User: A glutamate on one helix of SH3 domain-binding glutamic acid-rich-like protein sits tucked against this nanobody's CDR2 loop. How does the interface form around it?

Target: MVIRVFIASSSGFVAIKKKQQDVVRFLEANKIEFEEVDITMSEEQRQWMYKNVPPEKKPAQGNPLPPQIFNGDRYCGDYDSFFESKESNTVFSFLGLKPRLTSKVGKSYLILV

Starting nanobody: EVQLVESGGGLVQPGGSLRLSCAASGFTISDYVMSWVRQAPGKGLEWIGRIFRFGVTDYNPSLKSLVTISRDNSKNTLYLQMNSLRAEDTATYYCARGRKGIHYAGVEALAYWGQGTTVTVSS

Expert: That is the target's E28, numbering each chain sequentially instead of by an antibody scheme. All structures and binding effects here are computed, and only experiments could confirm them.

The binder's F52 and F54 rest against E28, while its R53 forms a salt bridge with target E36. In CDR3, G101 and H103 pair backbone to backbone with E36 and F34 on a target strand, and Y104 hydrogen-bonds to E35 between them.

User: What do F52L in CDR2 and H103Y and A105P in CDR3 do together?

Expert: The variant ranks higher and becomes the working design. L52 still touches target E28, and Y103 keeps histidine's hydrogen bonds to target F34 and E36. Proline, which has no backbone NH, trades a hydrogen bond to target E33 for packing, and the binder's F54 gains contact with target Q21. No single swap can take the credit.

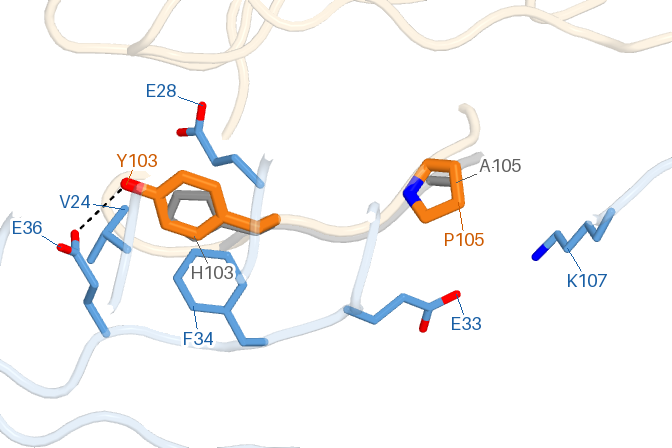
H103Y and A105P, with old side chains gray, new ones orange, and target residues, including E28, E33, F34 and E36, blue. Here and below, any dashes link polar atoms that lie close in one sampled model; the text follows the consensus of the predictions, so the two can differ.

User: What about Y104L in CDR3?

Expert: Predicted affinity falls sharply. Tyrosine lies against target V2, E33 and E35 and hydrogen-bonds to E35, whereas leucine retains only the E33 contact. The broad ring and its hydroxyl probably both contribute, and Y104 stays.

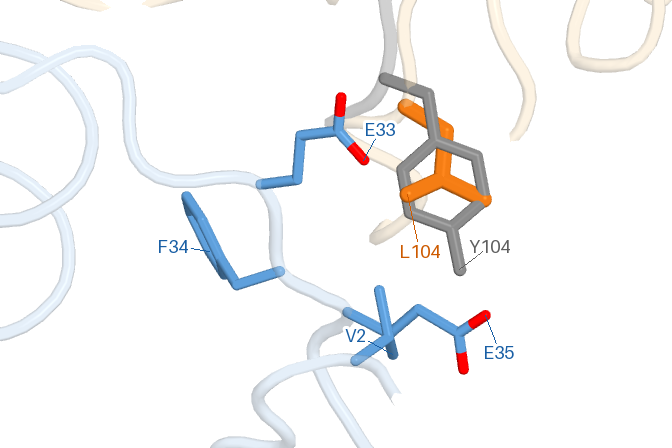
Y104L beside target V2, E33, F34 and E35.

User: And L52E with D58E, both in CDR2?

Expert: This pair ranks far worse. In the working design, L52 touches target E28 and D58 touches target K31, but the variant cannot be placed reliably. Repulsion between E52 and the target's E28 is plausible, though the two swaps are not separated.

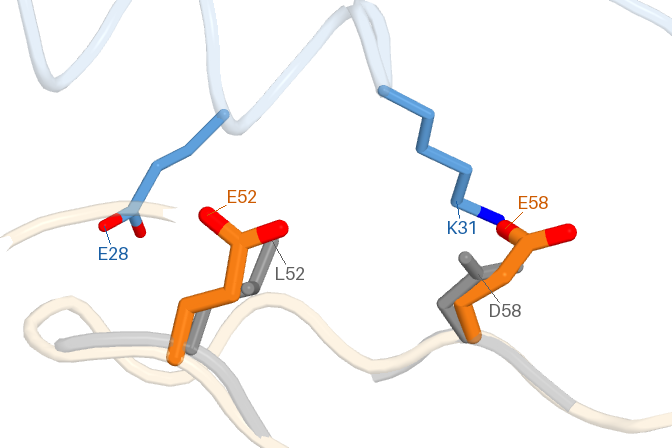
D58E and L52E, overlaid on the earlier design's pose, near target E28 and K31.

User: How does Y104R fare?

Expert: By the model, it is much less likely to bind. No dependable binding geometry emerges to replace tyrosine's contacts with target V2, E33 and E35. Arginine might seem suited to those glutamates, but positive charge apparently cannot stand in for the ring's fit.

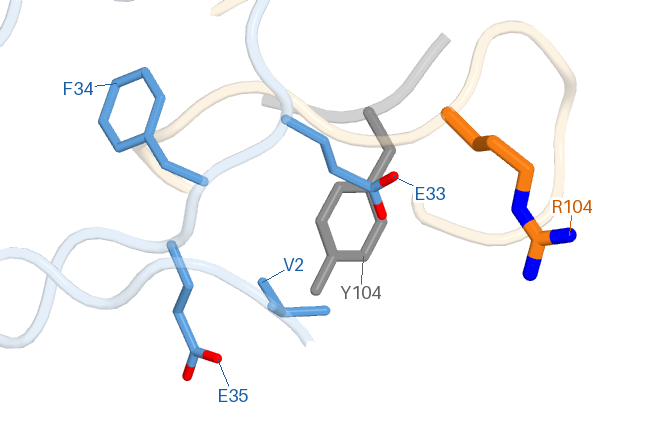
Y104R with target V2, E33, F34 and E35.

User: What happens with R53L and F54Y in CDR2?

Expert: Predicted affinity rises, and both swaps enter the working design. L53 gives up the salt bridge to target E36 but keeps the backbone hydrogen bond to E28. Y54 preserves the ring's contacts with target V24, R25 and E28, including its own backbone bond, and loses Q21. These contact changes do not explain the gain.

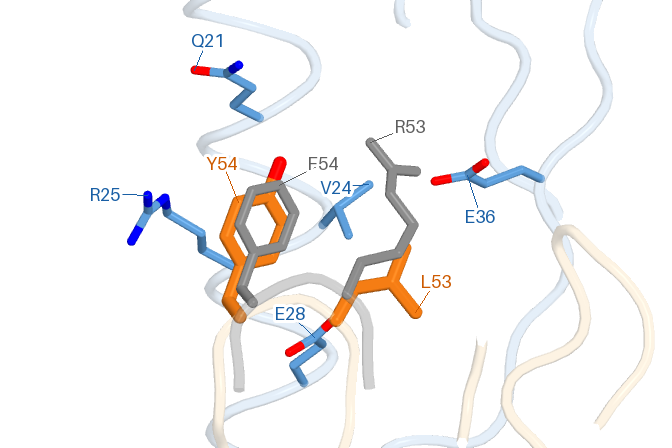
F54Y and R53L with target Q21, V24, R25, E28 and E36.

User: How about R50K with L52Y in the same loop?

Expert: The variant ranks far lower and has no reliable placement. R50 has no stable target contact to lose, while L52 sits against target E28. Tyrosine may fit poorly there, although the starting phenylalanine is accommodated, or R50 may matter indirectly.

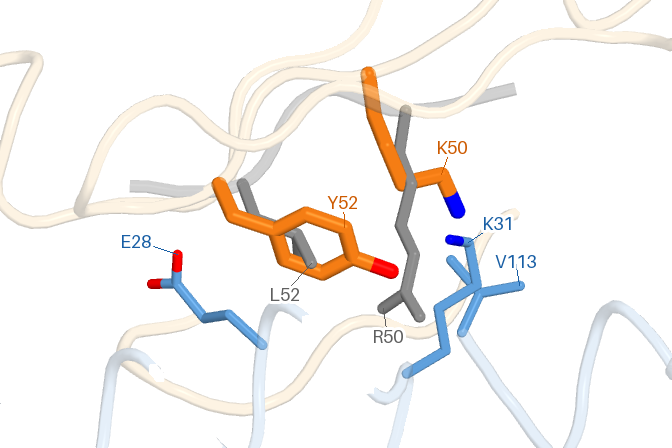
L52Y and R50K with target E28, K31 and V113.

User: And R50F alone?

Expert: It is predicted to destabilize the complex greatly, leaving the binding geometry unresolved. Direct contacts offer no explanation, since R50 makes no lasting one. The arginine may instead support the binder's loops or offset the site's negative charge.

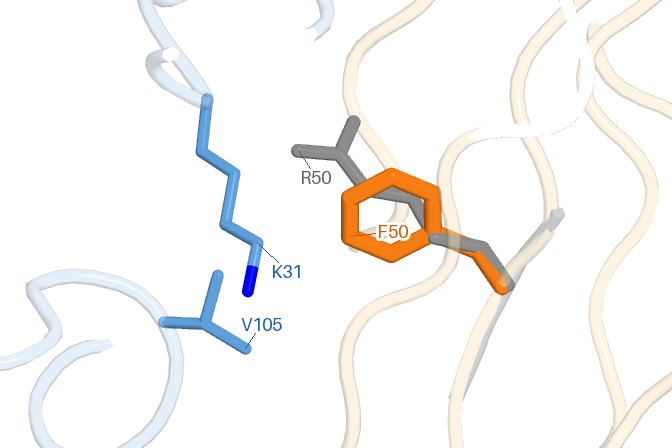
R50F, superimposed on the earlier design's pose, with target K31 and V105.

User: What do Y103H and P105A do in CDR3?

Expert: Together they rank much worse, so the working design stands. Its Y103 spans target V24, E28, F34 and E36, linking helix and strand, and its P105 leans on target E33. The variant has no trustworthy fit, and this comparison alone cannot say which swap is responsible.

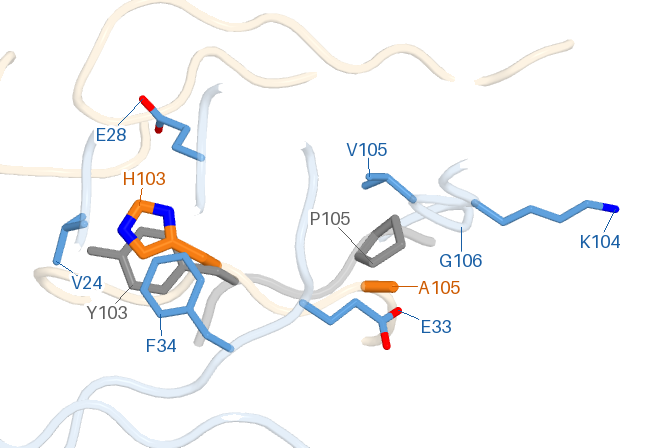
Y103H and P105A with target residues including V24, E28, E33 and F34.

User: What about P105A by itself?

Expert: It ranks better and joins the working design. Alanine restores the backbone NH, and a backbone hydrogen bond to target E33 replaces proline's packing, which probably explains the gain. This points to Y103H as the cause of the previous drop. The smaller histidine may bridge helix and strand less well, even though the starting design accommodates it.

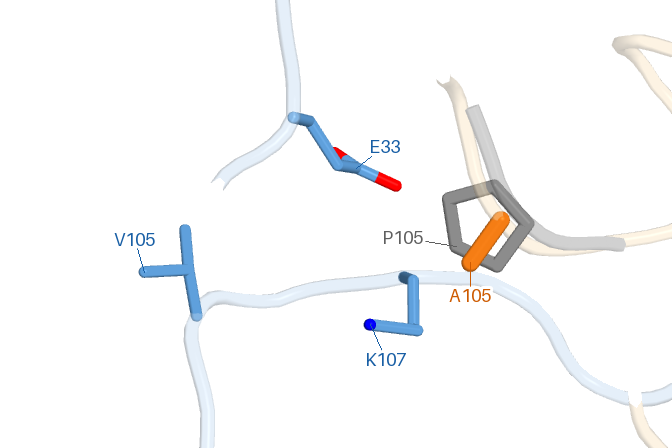
P105A with target E33, V105 and K107.

User: How do L53F and Y59W in CDR2 fare with Y104H?

Expert: Predicted affinity drops steeply, with no clear bound arrangement. Before the swaps, L53 bonds to target E28 through its backbone, Y59 grazes target Y109, and Y104 touches target V2, E33 and F34 while bonding to E35. The other swaps at 104 make histidine a suspect, but its effect is not isolated.

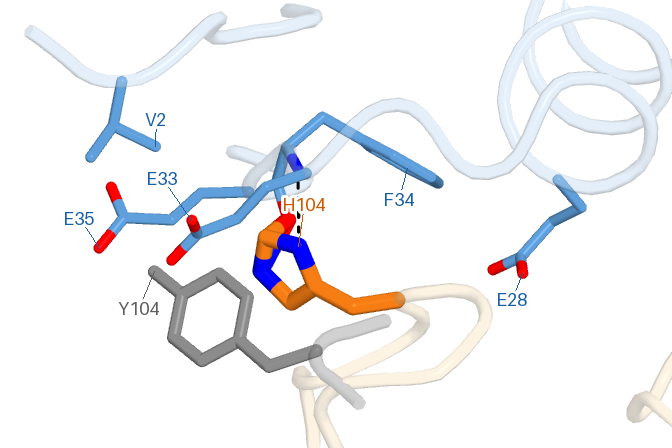
Y104H with target V2, E28, E33, F34 and E35.

User: And Y103R with A105K?

Expert: The model makes this variant far less likely to bind and cannot position it reliably. Both swaps add positive charge near target glutamates. That apparently fails to make up for losing Y103's aromatic packing, or lysine may disturb the backbone bond from position 105 to target E33.

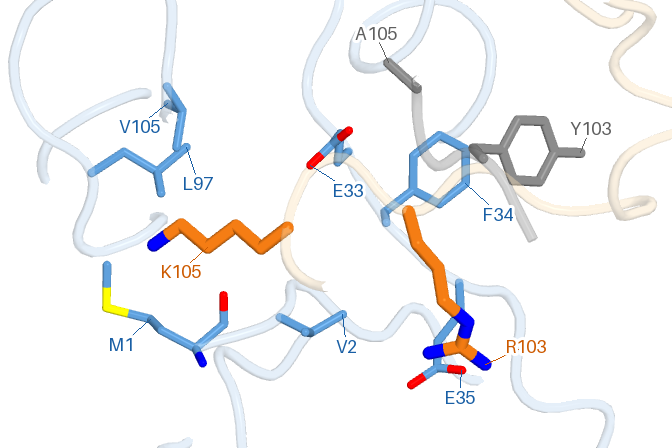
Y103R and A105K, overlaid on the earlier design's pose, with target residues including V2, E33, F34 and E35.

User: What does Y54F do?

Expert: It ranks far lower, with no settled geometry. Y54 lies along target V24, R25 and E28, and the swap removes only its hydroxyl. The contacts do not explain so large an effect, because the hydrogen bond to E28 is a backbone one. Phenylalanine fits in earlier designs that carry R53, so the preference may depend on neighboring residues.

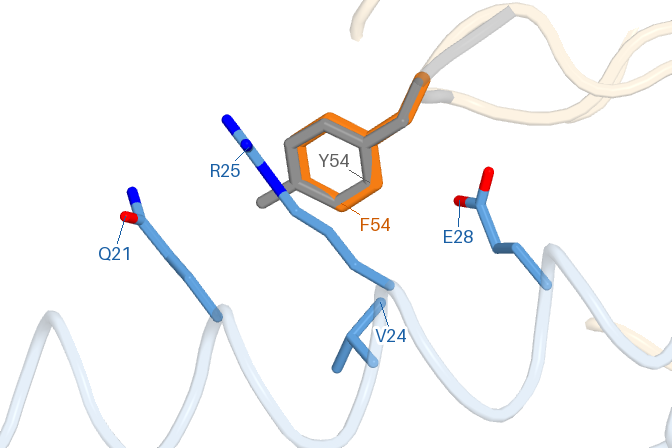
Y54F, set on the earlier design's pose, with target Q21, V24, R25 and E28.

User: What about L52T with Y103D?

Expert: These swaps are predicted to destabilize the complex severely, and the new contacts are uncertain. Threonine offers less surface than leucine to target E28. Aspartate replaces a ring lying against target E28 and E36 with a negative charge, so both lost packing and repulsion are plausible.

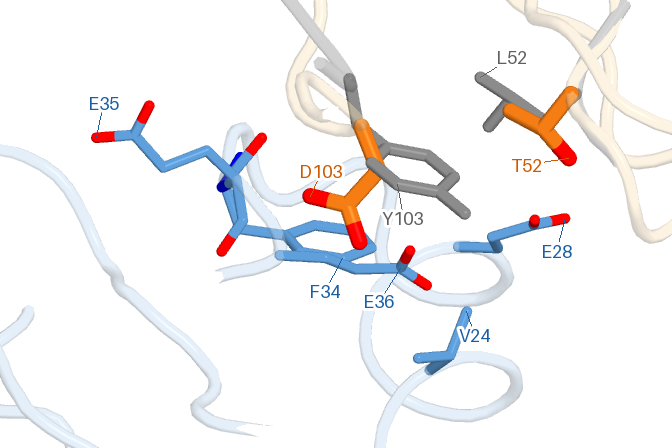
Y103D and L52T, overlaid on the earlier design's pose, with target V24, E28, F34, E35 and E36.

User: How does G55N in CDR2 compare?

Expert: It ranks much worse, without a dependable placement. G55 only brushes target E28, so lost contact explains little. Glycine allows backbone angles that most residues resist, and the loop may need that freedom.

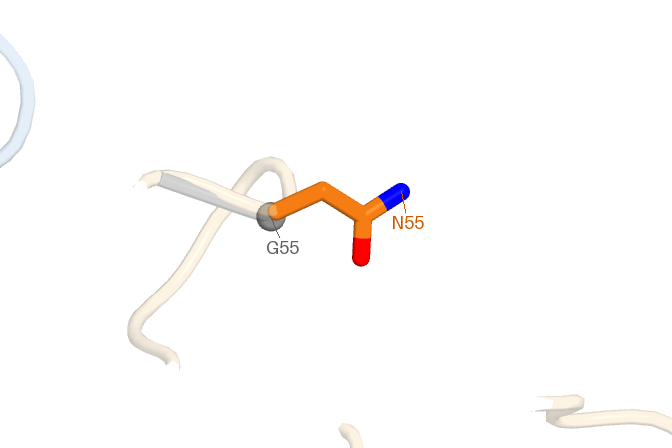
G55N on the earlier design's pose, with no target residue near enough to draw.

User: And R50Y, Y103V and Y104M together?

Expert: Computed affinity falls a long way, and no convincing complex forms. Valine and methionine remove the rings that cover the target strand from E33 to E36, along with their hydroxyls. That probably hurts, but R50F alone is also costly, so R50Y may share the blame.

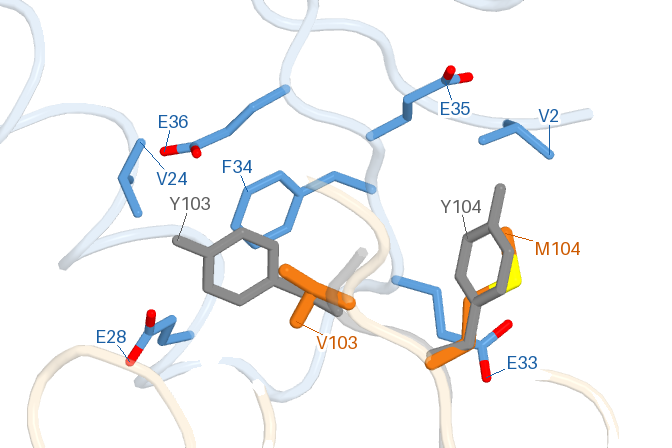
Y103V and Y104M with target V2, V24, E28 and E33 through E36.

User: What happens with G101A in CDR3?

Expert: Binding becomes much less likely, by the model. G101 pairs its backbone with that of target E36, while the alanine variant cannot be placed with confidence. Even a methyl group may crowd this close approach or change the loop's shape.

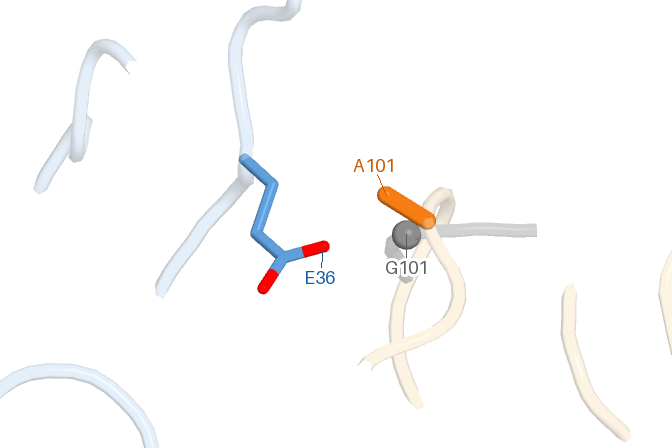
G101A beside target E36.

User: How about G101L, Y103H and G106E, all in CDR3?

Expert: This combination ranks far lower, with its geometry unresolved. Leucine may disrupt G101's pairing with target E36, and histidine shrinks the ring between helix and strand. G106 has no consistent target contact, and its share of the loss is unknown.

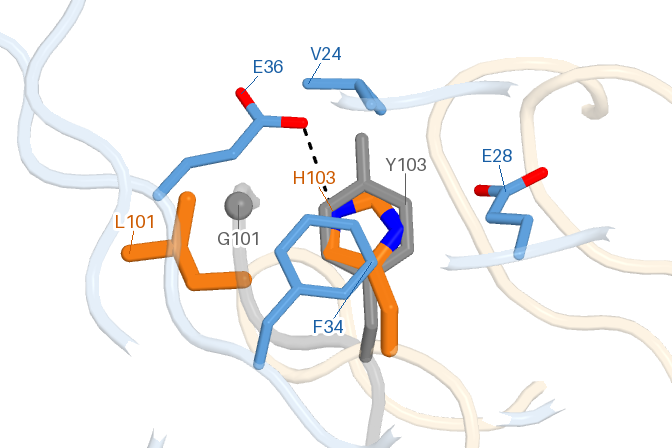
Y103H and G101L with target V24, E28, F34 and E36.

User: What do L52N and Y59I do with E108L in CDR3?

Expert: They are predicted to destabilize the complex strongly, leaving no reliable fit. L52 rests on target E28, Y59 skims target Y109, and the binder's E108 has no steady partner on the target. A polar residue at 52 may pack poorly, but any of these swaps could contribute.

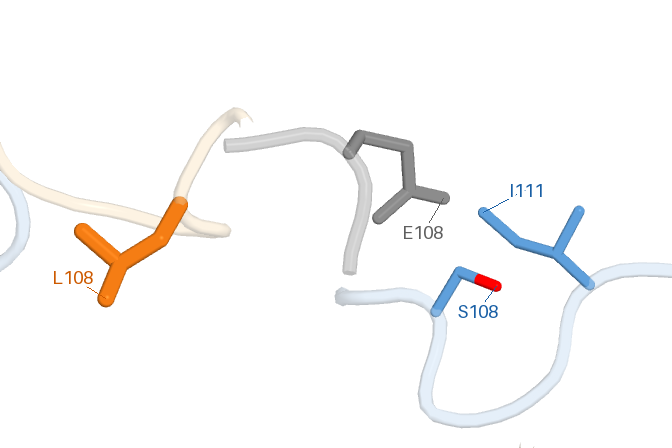
E108L, superimposed on the earlier design's pose, with target S108 and I111.

User: And Y54H with G101R?

Expert: The variant ranks far worse and has no credible placement. Histidine offers a smaller ring to target V24, R25 and E28, and arginine adds bulk where glycine meets the backbone of target E36. Either could be enough, given the single swaps at these positions.

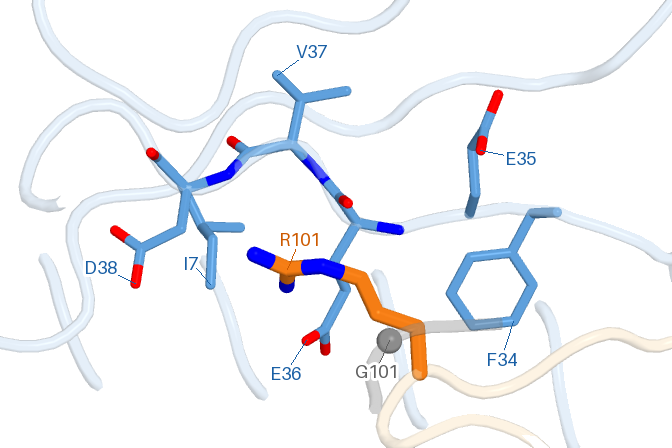
G101R, overlaid on the earlier design's pose, with target I7 and F34 through D38.

User: Which design comes out best, and what does this target want from a binder?

Expert: The working design carrying F52L, R53L, F54Y and H103Y ranks best, far above the start, with position 105 back at alanine. Its interface is predicted with moderate confidence.

Final nanobody: EVQLVESGGGLVQPGGSLRLSCAASGFTISDYVMSWVRQAPGKGLEWIGRILLYGVTDYNPSLKSLVTISRDNSKNTLYLQMNSLRAEDTATYYCARGRKGIYYAGVEALAYWGQGTTVTVSS

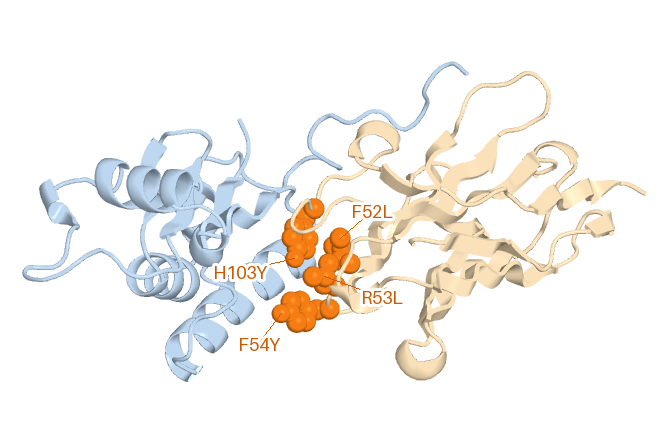
The whole final complex, with the target pale blue, the binder pale orange, and side chains that differ from the start as orange spheres.

The predictions favor a binder that covers the target helix around E28 with CDR2 and follows the neighboring strand with CDR3. Tyrosines carry much of this interface: Y54 on the helix, Y103 between helix and strand, and Y104 against target V2, E33 and F34 with a hydrogen bond to E35. Backbone bonds complete the fit, with glycine favored at binder position 101 and alanine preferred to proline at 105.

Leucines suit binder positions 52 and 53, though neither is assessed alone, and R50 and G55 are best kept despite scant contact. At the edge, the binder's V56, T57 and D58 meet target K31, and its framework W47 and P61 meet target Y109, but no variant isolates their value.

The predictions disfavor replacing those tyrosines, adding side chains at 55 or 101, and combinations that put a polar residue at 52. Although the site is acidic, they favor aromatic packing and backbone hydrogen bonds over positive charges put in their place.